# Shaping a minibinder for a CULT domain-containing protein

The target is a CULT domain-containing protein from Pseudomonadota: MPFDAQQKHAPKDLLKLGKEKLFCAACSHWITAKDWQISIKDGHEHTVFNPAGLVFHIGCFRDAPGCWATGQPSADFTWFPGYRWRLALCEGCGKQLGWLYTADRSIPAFYGLILNRLKDKA

The starting binder is: QNADSANLSEEEKRELKRQFQEFFEEMQEKLRRGMSEEEAQRNYREFLDQFRGTDAYRYLMGIIALFQ

A model of the two together, with the target as the first chain:
């Protein structure tokens, strides 16, 4: 049994950690993790359409340490009623990766990140 | 450009913005239900085309510029 006990602990933790990271597709900066995916409204992934006619495929995350948010919170054309958005930019290269969504009072914030601007490997 | 904007009342501007927002709310639902992105882009252009040559079109172009 020592062979089994030795393998159960370390390899699963390392593989989970290694497979869970998401990086900026443009500059490889670490952005967020798959373990931080959340569902908002109907699910984790949303196809959204902005006033300039641009379509984005976004995923919702409870945190994105590799992003910083800029601008003032806005409710204009928000995709998530009750939330206001700010642009979320990559800390490594400044490319917009999505939006930070905030709401009033004690409702948790979340990030809507453009999935094709993220990658699984650094 | 100001002349086109000056020809719409503030109430007309608010209503046009509301209709634009409603269009995107409807498009979000249709995309969720399986509308293709190509069809969404066609509907977007058709929505804008109905205002072509009007003061409303210039107002909408001002909104669009904020999201480019």
């Amino acid at each position: 049994m020592p062979f089994d006990a030795q393998q159960k602990h370390a390899p699963k933790d390392l593989l989970k950690l290694g497979k869970e990271k998401l990086f900026c597709a443009a500059c490889s900066h670490w952005i967020t993790a798959k373990d931080w995916q959340i569902s908002i409204k109907d699910g984790h992934e949303h196809t959204v359409f902005n006033p300039a006619g641009l379509v984005f495929h976004i995923g919702c995350f409870r945190d994105a340490p590799g992003c910083w948010a800029t601008g003032q919170p806005s409710a204009d054309f928000t995709w998530f009623p009750g939330y206001r958005w700010r642009l979320a930019l990559c800390e490594g290269c400044g490319k917009q990766l999505g939006w930070l969504y905030t709401a009033d009072r004690s409702i948790p914030a979340f990030y809507g990140l453009i999935l094709n601007r993220l990658k699984d490997k650094a | 450009q100001n002349a086109d904007s000056a020809n719409l009342s503030e109430e007309e501007k608010r209503e046009l913005k509301r209709q634009f927002q409603e269009f995107f709310e409807e498009m979000q639902e249709k995309l969720r239900r399986g509308m293709s992105e190509e069809e969404a882009q066609r509907n977007y252009r058709e929505f804008l085309d109905q205002f072509r040559g009007t003061d409303a079109y210039r107002y909408l172009m001002g909104i669009i510029a904020l999201f480019q």

All structures and binding outcomes here are computed predictions, and none has been measured in an experiment.

## Helix 1 facing target F49 and F77

What happens with Q21E+F24Q, given that binder Q21 rests on target F77 and binder F24 lies against target F49, N50, P51 and F77? The candidate ranks far worse than the starting design, which remains the reference, the best design so far. The binder can no longer be placed reliably on the target. Trading an aromatic ring for a polar amide in a hydrophobic patch is the likely cause, although this pair alone cannot separate the swaps.

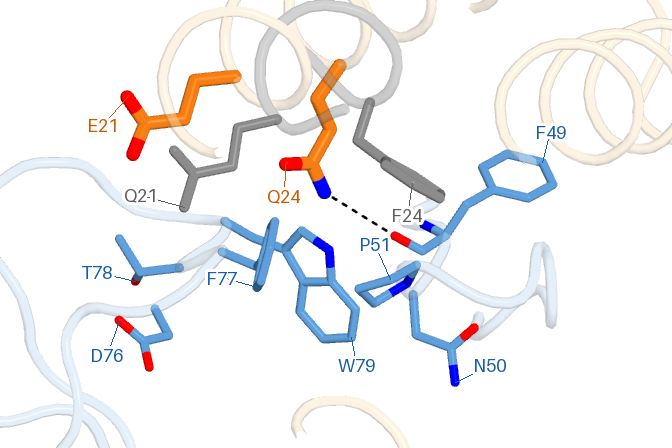
Binder Q21E+F24Q near target F49, P51, D76 and F77, with old side chains gray, new ones orange and target residues blue. Each close-up shows one of several predicted models, with close polar atoms joined by dashes; the discussion ignores those that don't recur across predictions.

How does Q21E fare alongside Q28N, which shortens a binder glutamine that touches target V48 and W79 and hydrogen-bonds to the backbone of target F49? The modelled interface improves, and Q21E+Q28N becomes the reference. N28 keeps the hydrogen bond and now leans on F49 itself, so the shorter amide may fit this strand more snugly. E21 still touches target F77, and its negative charge is tolerated close to that of target D76. Neither swap can be credited alone.

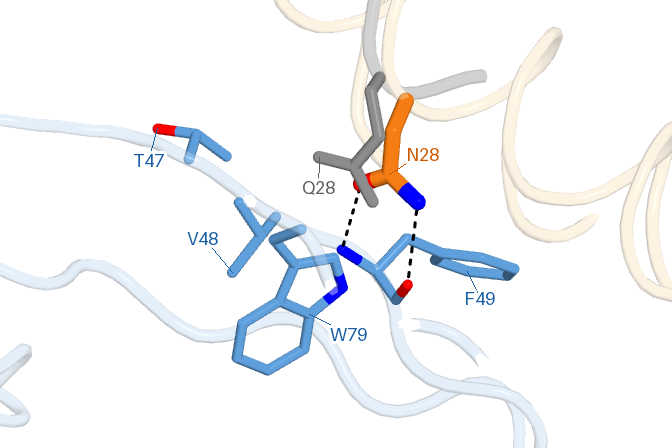
Binder Q28N beside target T47, V48, F49 and W79.

What comes of M27G+R32S, when binder M27 has no lasting target contact in the reference and binder R32 forms a salt bridge with target D42 near target K41? This candidate ranks better, and both swaps are carried forward. G27 only grazes target F49, and S32 has no steady partner. Binder F23 now meets F49 as binder A40 loses its packing there, and binder N28 reaches target V48. Repacking, or relief of the repulsion between R32 and K41, may outweigh the lost salt bridge.

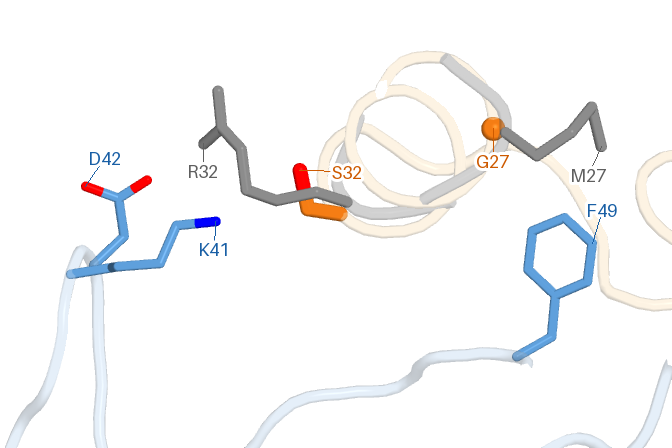
Binder M27G+R32S with target K41, D42 and F49.

## Helices 2 and 3 around target P51

Binder Y44 covers target F49, P51, A52 and G53 and hydrogen-bonds to the P51 backbone, while binder Q68 brushes target A52 and L54. What does Y44S+Q68I do? It gives a far poorer predicted binder and is dropped. S44 scarcely reaches F49, and I68 only skims A52. The tyrosine is probably the greater loss, since serine keeps a hydroxyl but lacks the ring that covers this turn and carries the hydroxyl out to it.

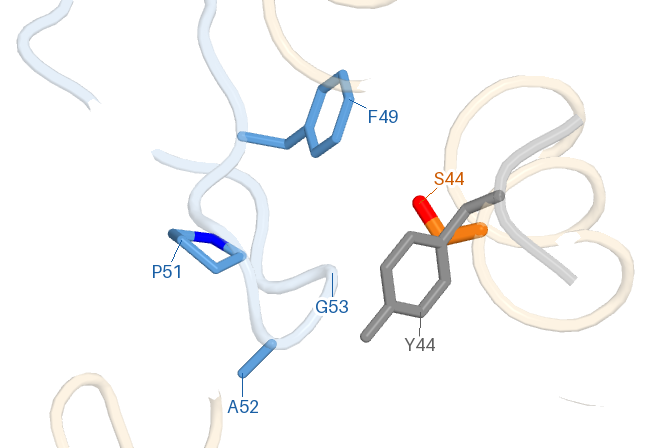
Binder Y44S facing target F49, P51, A52 and G53.

What about Y44M+F67N, which puts methionine in place of that tyrosine and replaces a binder ring lying against target P51, F77 and W85? The candidate ranks worse, so the reference stands. M44 touches target F49, P51 and G53 but gives up A52 and the hydrogen bond. N67 keeps the neighbors of F67, and binder I64 gains P51. Methionine may replace only part of what tyrosine does, and a small amide likely suits aromatic surroundings less well than a ring.

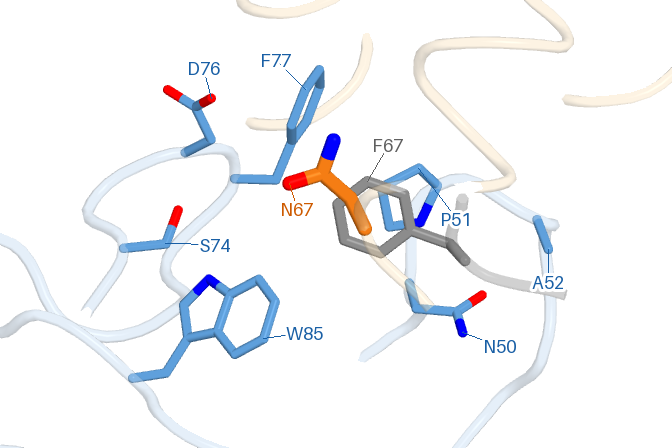
Binder F67N among target N50, P51, F77 and W85.

## Along the target strand from T47 to N50

Binder L31 lies across target T47, V48 and F49, and binder I63 touches target F77. How does the design respond to L31E+I63V? The modelled interface deteriorates sharply, and neither swap is kept. No dependable arrangement of the complex emerges. Pressing a charged carboxylate against a largely nonpolar surface plausibly costs more than trimming a carbon from isoleucine, though the two are not tested apart.

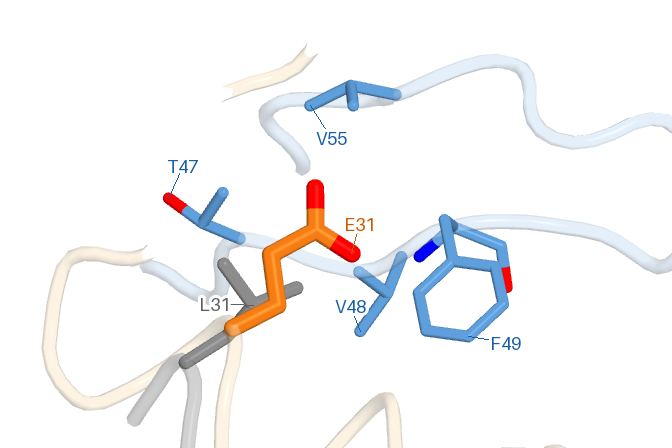
Binder L31E next to target T47, V48, F49 and V55.

Where does F24M+N28Y lead, replacing both the binder ring between target F49 and F77 and the asparagine that touches target V48 and bonds to the F49 backbone? It ranks far worse and is discarded. The binder's position is too uncertain for contacts to be read. A bulky tyrosine may not fit where a short amide approaches the strand, and losing the ring at 24 could add to the cost.

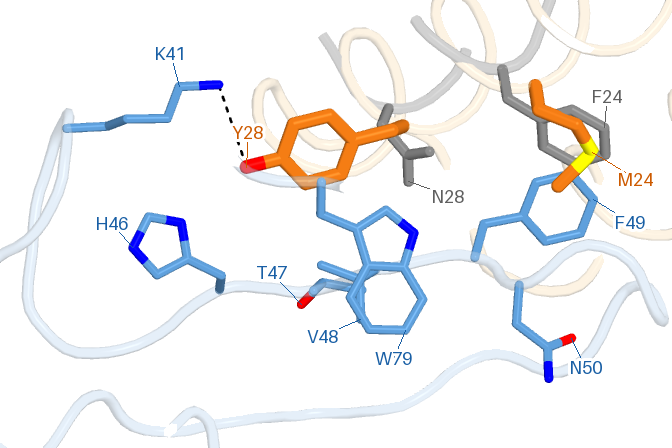
Binder F24M+N28Y with target V48, F49, N50 and W79.

Binder N2 sits in a loop with no steady target contact, whereas binder F24 meets target F49, N50, P51 and F77. What is the effect of N2L+F24Q? The result is a much poorer predicted binder, leaving the reference in place. L2 stays free of the target, while Q24 touches F49, P51 and F77 and adds a hydrogen bond to the N50 backbone. That bond apparently cannot repay the cost of stripping water from an amide and losing the ring's hydrophobic surface.

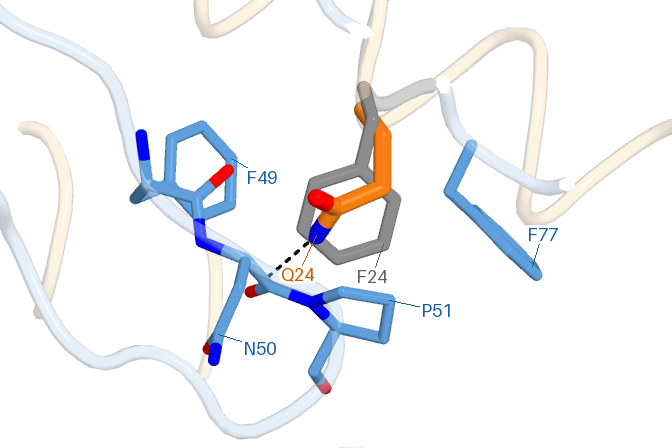
Binder F24Q against target F49, N50, P51 and F77.

How does N28S+Q41F turn out, when binder N28 and Q41 hydrogen-bond to the backbones of target F49 and G53, respectively? It ranks worse and is not kept. S28 retains its bond and touches target V48 but no longer packs against F49, while F41 trades its bond for contact with G53 and target V55. Binder E21 and S32 gain bonds to the target backbone, but binder E37 loses its bond to target H57, and binder E29 nears the like-charged target D42. The losses seem to outweigh the gains, with no single cause evident.

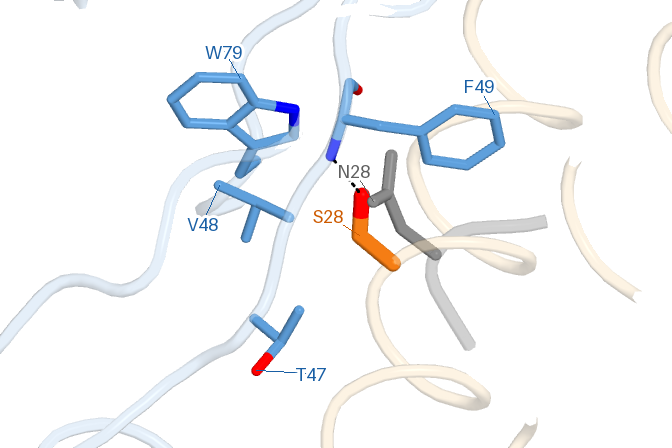
Binder N28S alongside target T47, V48, F49 and W79.

Suppose L31F+F67Q adds a ring where binder L31 meets target T47, V48 and F49, and removes one where binder F67 meets target P51, F77 and W85. What follows? The modelled interface deteriorates greatly, and the reference holds. F31 extends to target V55, but Q67 loses W85. Binder F23 also leaves F49, and binder E37 loses its bond to target H57. As with F67N, a polar group may suit the aromatic patch poorly, and the larger residue at 31 may also shift the binder.

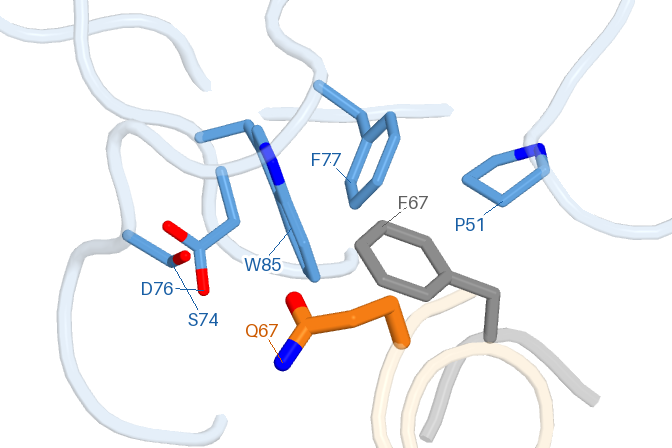
Binder F67Q near target P51, F77 and W85, with the old binder laid onto the new pose.

## The binder's aromatic cluster

Binder F20 rests on target P51 and F77, and binder Y44 covers the target turn from P51 to G53. How does F20E+Y44L compare with the reference? It ranks far worse and is set aside. The prediction settles on no trustworthy placement. Glutamate brings charge to a hydrophobic contact and leucine cannot make tyrosine's hydrogen bond, so either or both could be responsible.

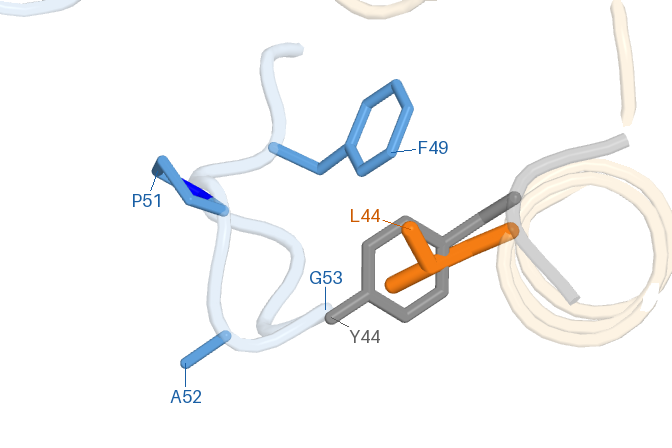
Binder Y44L by target F49, P51, A52 and G53.

What does F24S+G27D bring, shrinking the binder ring that spans target F49 to F77 and adding a side chain where binder G27 grazes F49? This is a far poorer predicted binder, and neither swap survives. There is no reliable complex to inspect. Serine likely leaves a hollow where the ring sat, while aspartate would put a charge beside the nonpolar face of F49.

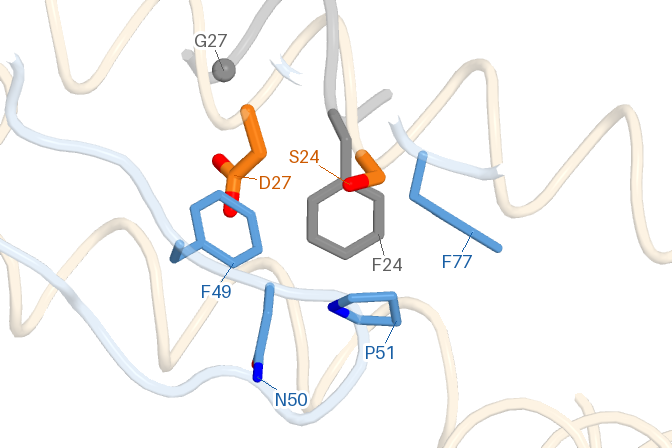
Binder F24S+G27D with target F49, N50, P51 and F77.

And F23L+F24M, which exchanges two binder rings that both touch target F49 for nonaromatic, hydrophobic side chains? The candidate ranks about the same, and the reference is retained. M24 reaches target F49, N50, P51 and F77 just as F24 does, although L23 loses contact and binder E37 loses its bond to target H57. Position 24 thus seems to need hydrophobic bulk more than aromaticity, which points to N28Y as the likelier problem in F24M+N28Y.

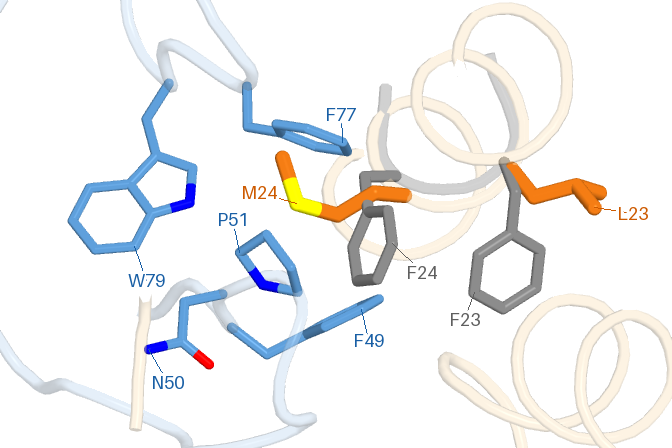
Binder F23L+F24M near target F49, N50, P51, F77 and W79.

## The rim of the interface and beyond

Binder K17 forms a salt bridge with target D76, and binder E37 touches target V55 and hydrogen-bonds to target H57. What happens when K17A+E37D shortens both? The modelled interface deteriorates, so the swaps are dropped. D37 preserves the contacts of E37 and binder Q41 gains V55, but A17 no longer reaches the target. The missing salt bridge is the likeliest explanation, particularly with binder E21 placing a negative charge near D76.

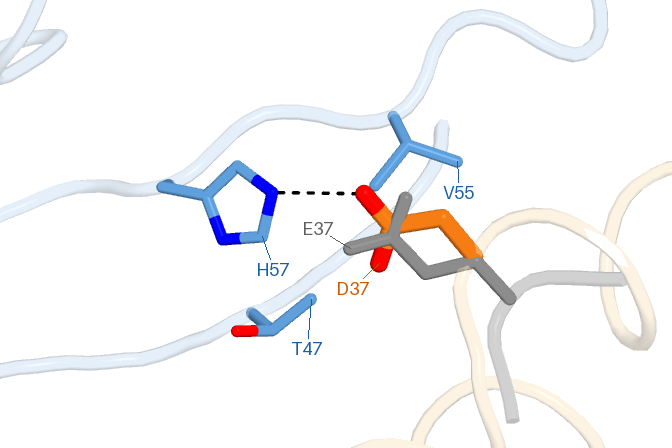
Binder E37D beside target T47, V55 and H57.

How does E21Q+A40F do, neutralizing the binder glutamate that touches target F77 near D76 and enlarging a binder alanine that just brushes target F49? It ranks worse, and the reference is unchanged. Q21 keeps F77 without the repulsion, and F40 meets target F49, G53 and V55. These contacts look favorable and do not explain the result.

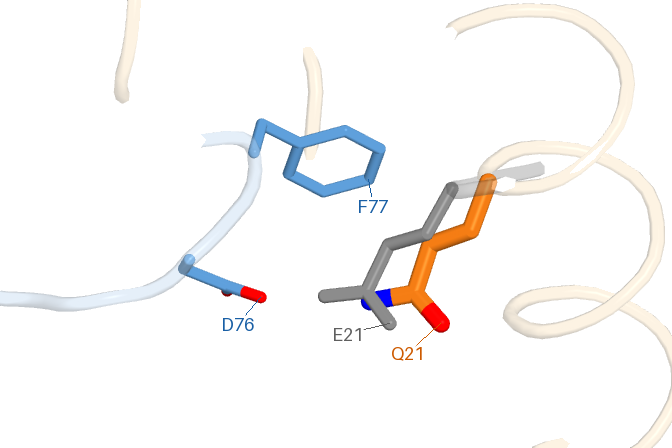
Binder E21Q next to target D76 and F77.

What of Q50K+L66Q, which alters binder residues in helices 2 and 3 that have no lasting contact with the target? The candidate is a better predicted binder and becomes the reference. Neither K50 nor Q66 engages the target steadily, yet binder Q41 now touches target V55, and binder Y44 adds a hydrogen bond to the backbone of target A52. The helices may settle differently, but the contacts do not reveal how or through which swap.

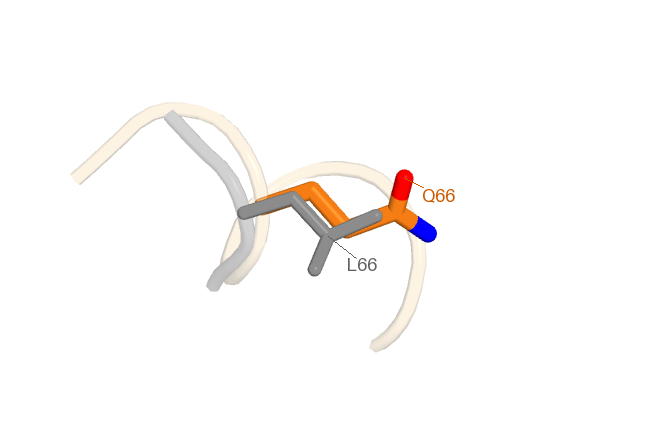
Binder L66Q, with no target residue close enough to be drawn.

## The interface as a whole

The best design carries Q21E+M27G+Q28N+R32S+Q50K+L66Q. It ranks far better than the start, and its interface is predicted with confidence.

Its sequence is: QNADSANLSEEEKRELKRQFEEFFEEGNEKLSRGMSEEEAQRNYREFLDKFRGTDAYRYLMGIIAQFQ

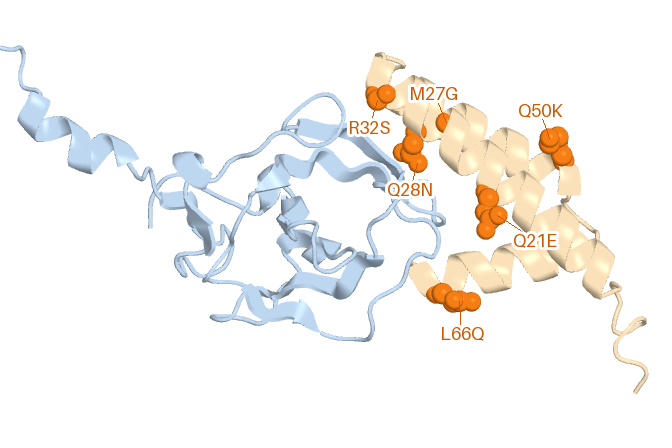
The final complex, with the target pale blue, the binder pale orange and side chains that differ from the start as orange spheres.

The predictions favor a binder that covers target F49, P51, F77 and W85 with large hydrophobic side chains. Binder F20, F24 and F67 supply these, flanked by L31, I63 and I64, and methionine appears acceptable at 24. At binder position 44 they favor tyrosine, which both covers the target turn from P51 to G53 and bonds to its backbone.

Around this core, the favored binder has a short amide at 28 for the backbone of target F49, lysine at 17 for target D76, and glutamate at 37 for target H57. Small residues at 27 and 32 are accommodated. Because the swaps come in pairs, individual assignments remain inferences, but the predictions argue against polar or charged side chains at binder positions 20, 24, 31 and 67, a bulky ring at 28, and giving up the tyrosine at 44.